The target is a PepSY domain-containing protein from Archangium.

Target sequence: MYPEPPNSVQQELGYRDVVRIGQEYAVSSGYDVVEVAEAVQVRPNYWRIRFGLAPQGSGRLLDVEFDQAQRQVVGSTEVGGAAGRVTPGP

Starting minibinder sequence: LSAAERRGRRLVRALAAQGDEILVWNIINVLKNNGGDPARVRKMAAAVRKNYPDKPDYVRFYDALVENRGDPSLVRFLIRELEKAKAAMQ

Here is the predicted structure of the unmutated complex.
């Protein structure tokens, strides 16, 4: 008998589960999440979950990267809202 | 073992006893990426309290980090305890 196919149980990690994983990570990392902008499987077993951050409509986004094969959040990056982040000097 | 480390280990064990493996591994990832800064741990604790008031052990875990100013050696100790607890759940 060969090893169990790795994705028979793993394929039950759907969109809702991936969003839960990413959102719990983001909140516990100190971010104030107000929406889920998208969750995309950018390659097999690898997700990018994009959250909108408070305040609503600010353009601040957080990307959380989730490696489904390792069942591990590999990191996160604040993106978007660049115009709102930059204040020109005097 | 310091008093902070003993308290932290008790909180890790309480979290693991809930059986939510995803929660445990998210905390590991959070600490690896964000621990060791007093201002950061205050943001983390505030966000968890705001979003997960119905998970008191989760709130207490981050409150303990705030009380200890995110001490890097405590963070490394807690990561090790969480990784042990994760392994025992499998």
């Amino acid at each position: 008998m060969y090893p169990e196919p790795p994705n028979s149980v793993q394929q039950e990690l759907g969109y809702r589960d991936v969003v839960r994983i990413g959102q719990e990570y983001a909140v516990s990392s100190g971010y104030d999440v107000v929406e889920v902008a998208e969750a995309v499987q950018v390659r097999p077993n690898y997700w990018r979950i994009r959250f909108g951050l408070a305040p609503q409509g600010s353009g601040r986004l957080l990307d959380v990267e989730f490696d489904q094969a390792q069942r591990q959040v590999v990191g996160s990056t604040e993106v978007g809202g660049a115009a709102g982040r930059v204040t020109p000097g005097p | 073992l310091s008093a902070a480390e003993r308290r932290g280990r008790r909180l890790v064990r309480a979290l693991a006893a809930q059986g939510d493996e995803i929660l445990v591994w998210n905390i590991i990832n959070v600490l690896k990426n964000n621990g060791g800064d007093p201002a950061r741990v205050r943001k983390m604790a505030a966000a968890v309290r705001k979003n997960y008031p119905d998970k008191p052990d989760y709130v207490r875990f981050y409150d303990a980090l705030v009380e200890n100013r995110g001490d890097p050696s405590l963070v490394r100790f807690l990561i090790r305890e969480l990784e042990k607890a994760k392994a025992a759940m499998q």

All structures and effects described here come from computation, and none is measured in the laboratory.

## Mutant 1

Q: What does Trp25Met + Tyr58Leu do to the starting binder?

A: The modelled interface improves greatly, and this mutant becomes the incumbent, the design on which further replacements are made. In helix 2, Met25 keeps tryptophan's contact with target Arg71 and also reaches target Ile21, perhaps because it is more flexible. In helix 4, Leu58 gives up tyrosine's hydrogen bond to target Ser28. Neither replacement can be credited separately.

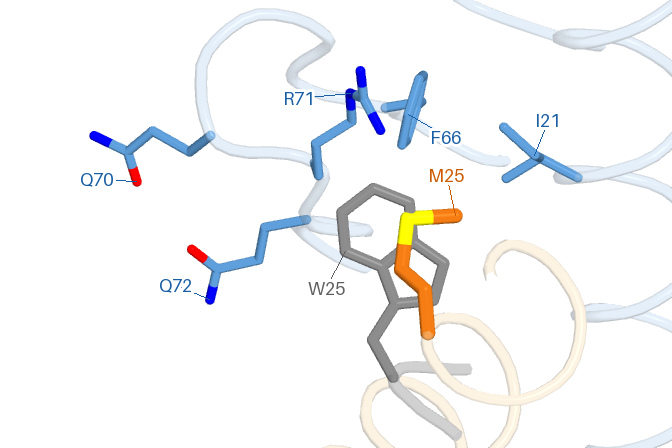
Trp25Met, with the old side chain gray, the new one orange, and target residues including Ile21 and Arg71 blue. These views use one predicted model apiece and draw its polar contacts as dashes; some don't hold up in repeat predictions, and the text doesn't count them.

## Mutant 2

Q: How does Asn34Gly + Arg40Leu + Tyr52Ala fare?

A: It brings a large predicted loss, and the binder cannot be placed reliably. Gone are the Asn34 hydrogen bond to target Ser29 and the Tyr52 ring lying against target Glu24 and Val27. Arg40 only grazes the target, so the other two replacements are likelier causes.

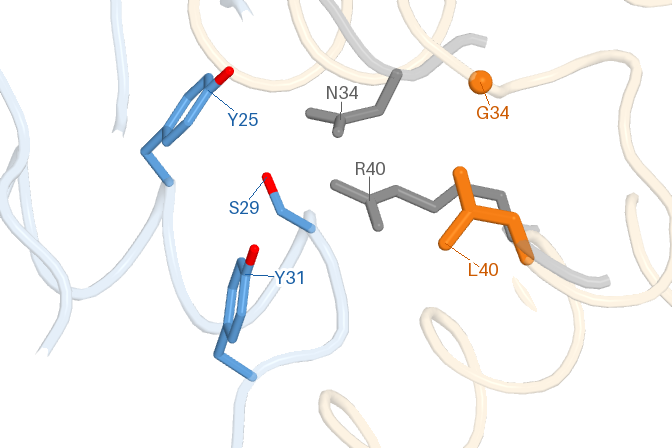
Arg40Leu and Asn34Gly near target Tyr25, Ser29 and Tyr31.

## Mutant 3

Q: What follows from Asn34His alone?

A: Predicted binding is essentially unchanged, and the incumbent stays. Histidine still rests against target Ser29 but lacks asparagine's hydrogen bond, which suggests that this bond is dispensable.

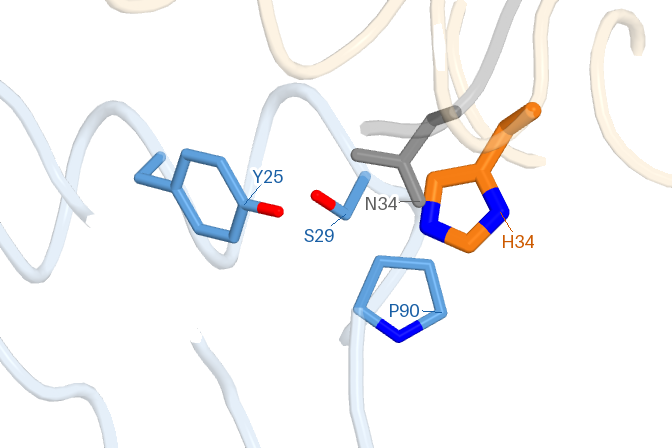
Asn34His beside target Tyr25, Ser29 and Pro90.

## Mutant 4

Q: What is the effect of Glu21Leu + Tyr52Asn?

A: The modelled interface deteriorates sharply, leaving no dependable binding geometry. Binder Glu21 has no consistent partner in the incumbent, whereas Tyr52 covers target Glu24 and Val27 from the loop after helix 3. A small polar amide is probably a poor substitute for that ring.

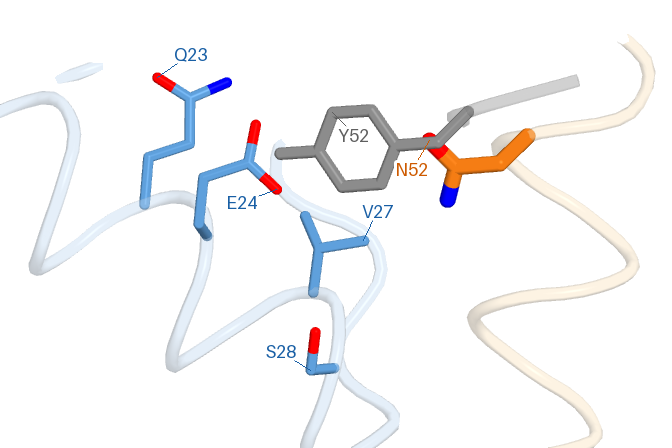
Tyr52Asn with target Glu24, Val27 and their neighbours.

## Mutant 5

Q: How does Val48Ser + Lys55Asp + Val66Leu compare with the incumbent?

A: It is computed to be strongly unfavorable. Ser48 loses valine's contact with target Ser28, and Asp55 puts a negative charge where lysine pairs with target Glu24. Binder Met44 and Ala47 also shed contacts, as though helix 3 sits less snugly. Binder position 66 engages the target in neither form.

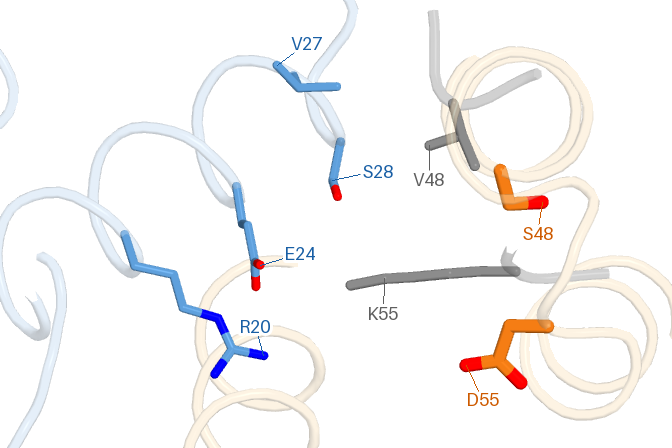
Val48Ser and Lys55Asp near target Arg20, Glu24, Val27 and Ser28.

## Mutant 6

Q: What does Lys55Ser do by itself?

A: It is predicted to weaken binding. The short, neutral serine loses the salt bridge to target Glu24. That attraction apparently outweighs any repulsion between the binder's lysine and nearby target Arg20.

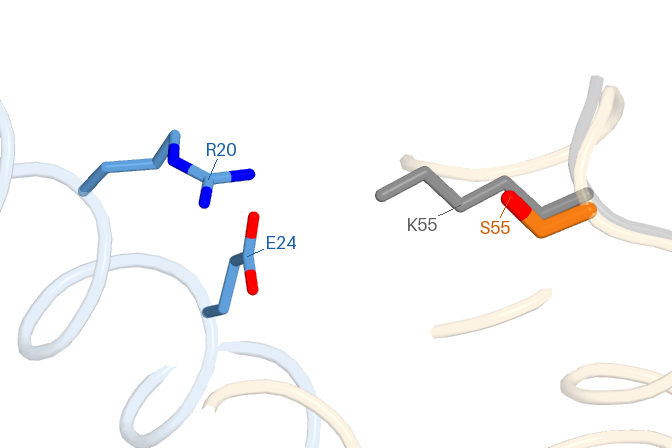
Lys55Ser with target Arg20 and Glu24.

## Mutant 7

Q: What happens with Tyr52His?

A: The predicted loss is severe, with no trustworthy placement of the binder. This single replacement shows how much depends on the side chain facing target Glu24 and Val27. Histidine is aromatic but smaller and more polar than tyrosine, so the site seems to need hydrophobic bulk.

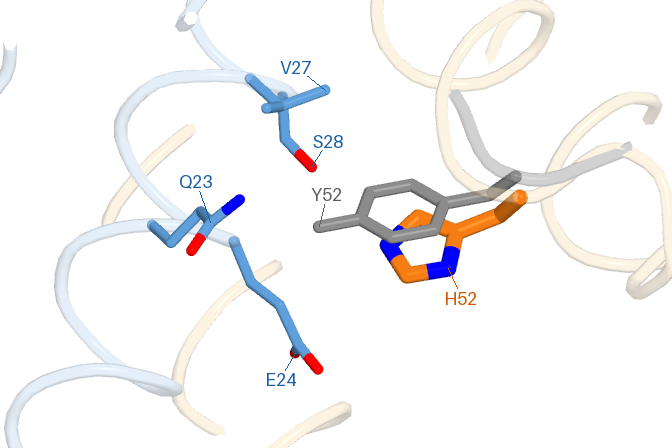
Tyr52His, overlaid on the earlier design's pose, near target Glu24 and Val27.

## Mutant 8

Q: Where does Ile22Leu + Asn26Glu + Lys55Leu lead?

A: The modelled interface deteriorates greatly, and the bound arrangement becomes uncertain. Leu55 cannot form the salt bridge to target Glu24, while Glu26 brings a like charge where asparagine hydrogen-bonds to that same glutamate. Leu22 reshapes a side chain touching target Arg20 and Ile21. Poorer electrostatics is a plausible but unisolated cause.

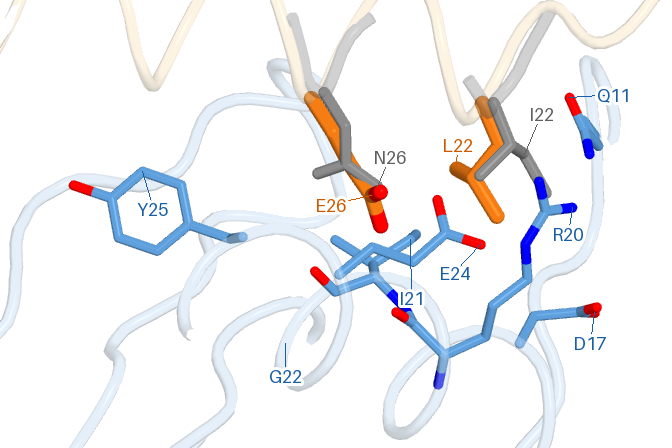
Asn26Glu and Ile22Leu, overlaid on the earlier design's pose, near target Arg20, Ile21 and Glu24.

## Mutant 9

Q: What comes of Asn51Tyr?

A: It is predicted to strengthen binding and becomes the incumbent. From helix 3, asparagine touches only target Val27. Tyrosine keeps that contact, lies against target Asp32, and hydrogen-bonds to both Asp32 and the target's Val33 backbone. A longer side chain with a polar tip appears to suit this spot.

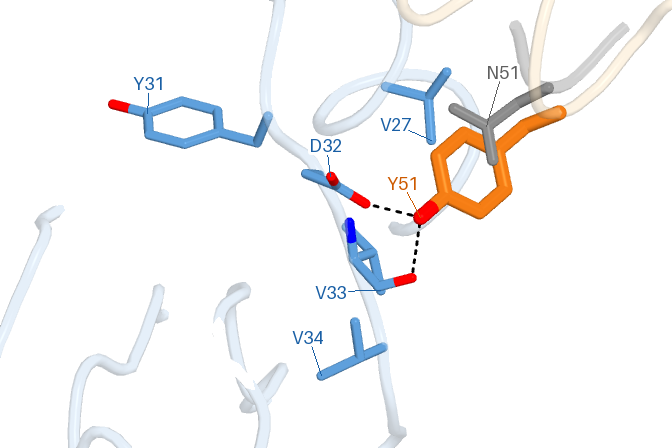
Asn51Tyr with target Val27, Asp32 and Val33.

## Mutant 10

Q: How does the binder respond to Lys32Arg + Tyr52Leu?

A: The pair is computed to be about neutral and is not kept. Leu52 gives up a hydrogen bond to the target's Glu24 backbone but still covers Glu24 and Val27, suggesting that nonpolar bulk matters more than a ring or hydroxyl. Binder position 32 has no lasting target contact either way.

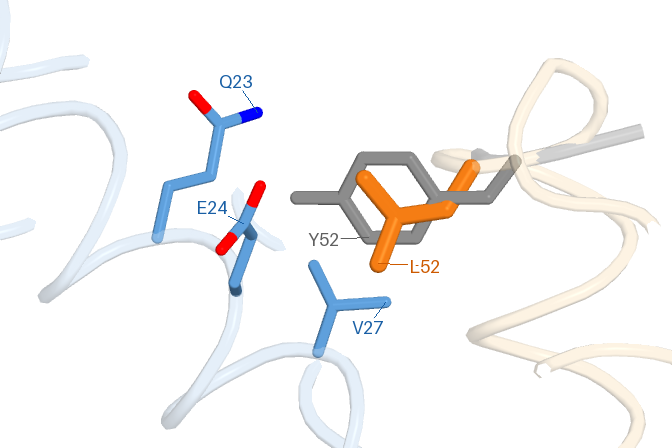
Tyr52Leu beside target Gln23, Glu24 and Val27.

## Mutant 11

Q: What results from Leu23Lys + Tyr62Asn?

A: The result is a predicted loss. Binder position 23 only brushes target Glu24 before and after, but Asn62 in helix 4 loses tyrosine's contact with target Ser28. Binder Val48 also parts from target Val27 and Ser28, so the packing in this region may loosen.

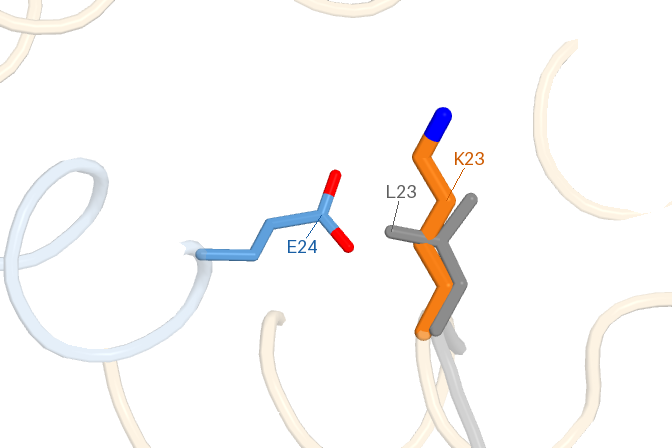
Leu23Lys near target Glu24.

## Mutant 12

Q: How does Asn29Ser + Asn34His + Ala47Asn turn out?

A: The modelled interface deteriorates. Ser29 in the binder preserves hydrogen bonds to target Gln72 and Val73, His34 drops the one to target Ser29, and Asn47 adds bonds to the target backbone at Val27 and Tyr31. However, target Asp32 trades its polar links with binder Lys50 and Tyr51 for a salt bridge with binder Lys43. The new contacts may displace better ones.

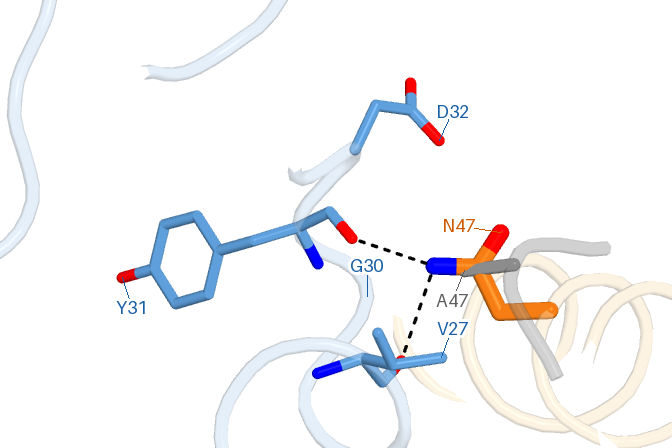
Ala47Asn with target Val27, Gly30, Tyr31 and Asp32.

## Mutant 13

Q: What does Ile27Gln + Tyr51Arg + Tyr52Leu do?

A: It gives a predicted gain, and all three replacements enter the incumbent. Gln27 in helix 2 hydrogen-bonds to target Ser28, where isoleucine has no regular contact. Arg51 forms a salt bridge with target Asp32 while keeping the backbone bond to target Val33, and Leu52 still covers target Glu24 and Val27. The new polar pairings plausibly help, though none is tested alone.

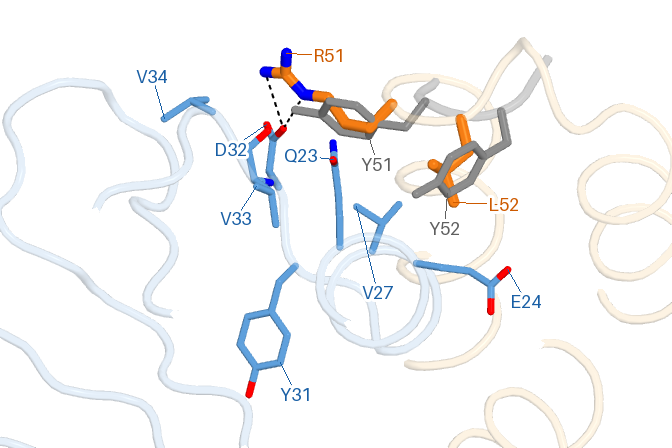
Tyr51Arg and Tyr52Leu near target Glu24, Val27, Asp32 and Val33.

## Mutant 14

Q: What is the outcome of Asn33His + Lys50Arg?

A: The modelled interface is about as good as before, so the incumbent stands. Arg50 conserves the positive charge and the salt bridge to target Asp32. His33 loses the hydrogen bond to target Tyr25, apparently at little cost.

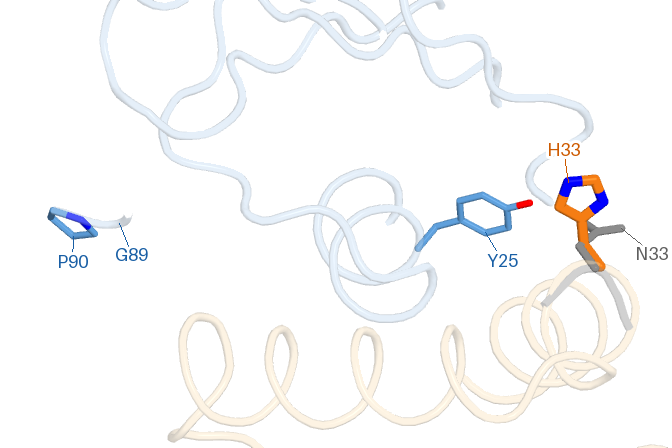
Asn33His beside target Tyr25, Gly89 and Pro90.

## Mutant 15

Q: How does Ala47Gly + Leu58Asn + Tyr62Gly perform?

A: It is predicted to weaken binding greatly. Gly47 lacks the methyl group that nestles against target Val27 and Gly30. Binder Leu58 and Tyr62 hardly reach the target in the incumbent, so their replacement may act through the binder's fold, especially as glycine tends to destabilize helices.

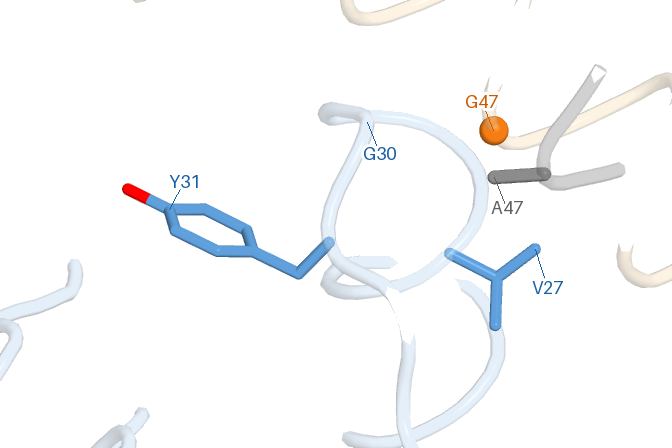
Ala47Gly with target Val27, Gly30 and Tyr31.

## Mutant 16

Q: What effect does Asn26Tyr have?

A: It is computed to be unfavorable. The ring touches target Ile21, Glu24, Tyr25 and Val73 and still hydrogen-bonds to Glu24, but the bond to the Ile21 backbone disappears. Binder Asn29 and Asn33 also lose their bonds to target Gln72 and Tyr25, respectively. The extra bulk probably disturbs the fit of helix 2.

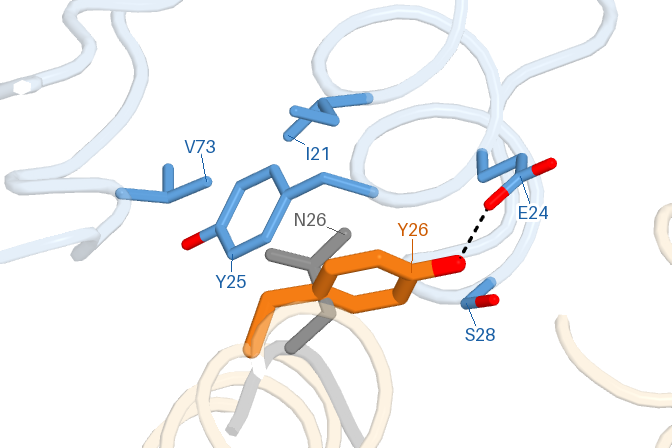
Asn26Tyr among target Ile21, Glu24, Tyr25 and Val73.

## Mutant 17

Q: What follows from Glu21Asp + Asn33Asp + Arg40His?

A: Predicted binding hardly moves, and the incumbent remains. Each new side chain takes over its predecessor's role: Asp21 pairs with target Arg71, Asp33 hydrogen-bonds to target Tyr25, and His40 bonds to the target's Ser29 backbone.

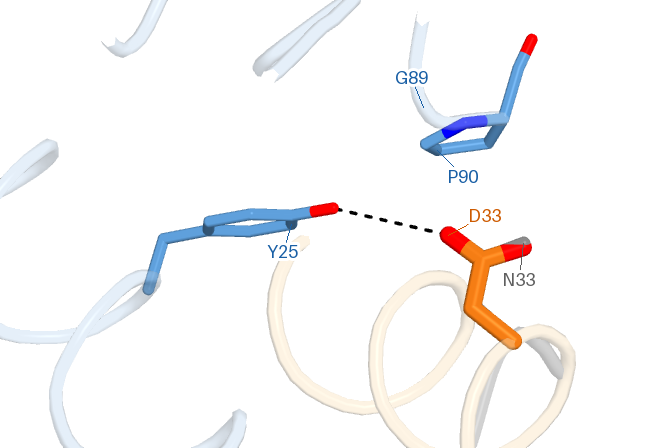
Asn33Asp near target Tyr25, Gly89 and Pro90.

## Mutant 18

Q: How does Asn34His + Arg51Tyr compare?

A: There is no clear predicted gain or loss, and neither replacement is adopted. His34 settles against target Ser29. Tyr51 exchanges the salt bridge with target Asp32 for packing and a hydrogen bond, and loses the backbone bond to target Val33. Either way of engaging the aspartate seems serviceable.

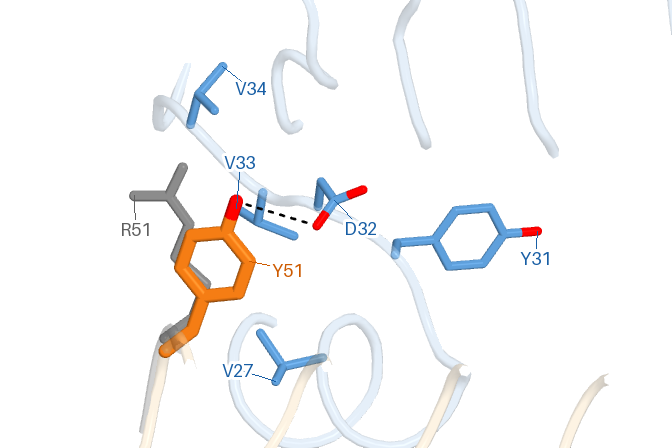
Arg51Tyr with target Val27, Asp32 and Val33.

## Mutant 19

Q: What happens with Ile22Met + Arg40Lys?

A: The computed effect is roughly neutral, leaving the incumbent in place. Met22, hydrophobic like isoleucine, meets the same target residues, Ile21, Phe66 and Arg71. Lys40 loses arginine's hydrogen bond to the target's Ser29 backbone, which appears to contribute little.

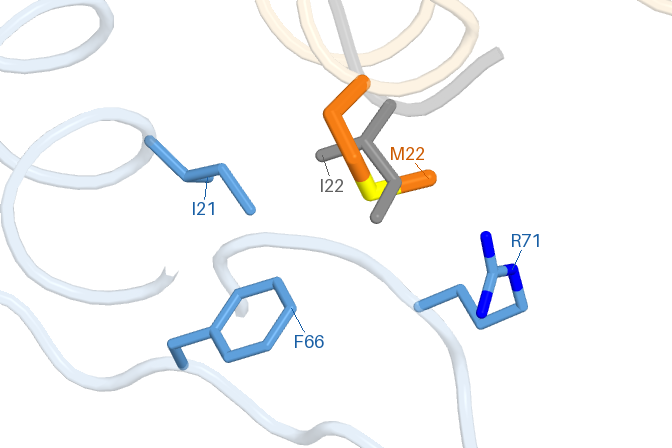
Ile22Met beside target Ile21, Phe66 and Arg71.

## What the predictions favor

The best design overall is mutant 13, a large predicted gain over the start. It carries Trp25Met + Ile27Gln + Asn51Arg + Tyr52Leu + Tyr58Leu.

Final binder sequence: LSAAERRGRRLVRALAAQGDEILVMNQINVLKNNGGDPARVRKMAAAVRKRLPDKPDLVRFYDALVENRGDPSLVRFLIRELEKAKAAMQ

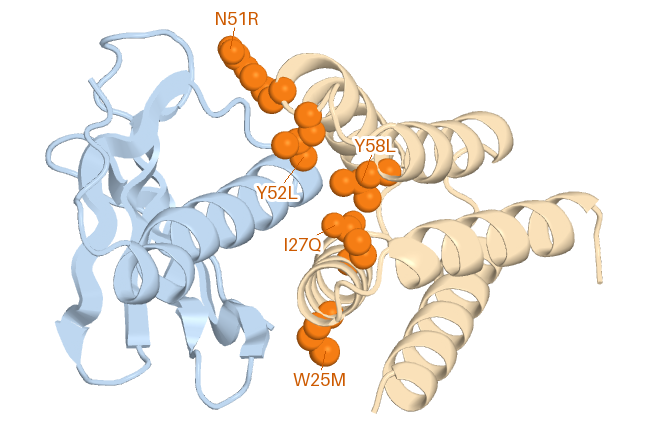
The final complex, with the target pale blue, the binder pale orange, and side chains that differ from the start as orange spheres.

The predictions favor a binder that covers the target helix from Ile21 to Ser29 and complements the charges around it. Single replacements give the firmest guidance, at binder positions 26, 51, 52 and 55. Position 52 needs hydrophobic bulk against target Glu24 and Val27, supplied by tyrosine or leucine. Position 51 does best with a long hydrogen-bond donor, tyrosine or arginine, that reaches target Asp32. Target Glu24 is well served by a positive lysine at 55 and a compact asparagine at 26.

Combined replacements give more tentative support to methionine at binder position 25, glutamine at 27, isoleucine or methionine at 22, and the nonpolar Ala47 and Val48. Binder positions 33, 34 and 40 tolerate some polar alternatives, and 50 accepts lysine or arginine.

The predictions argue against small or polar residues at binder position 52, including histidine, against removing the positive charge at 55, and against a bulky ring at 26. Trimming Tyr62 also looks risky, although it is never changed alone. Added contacts are best avoided when they cost the existing polar pairings along helices 2 and 3.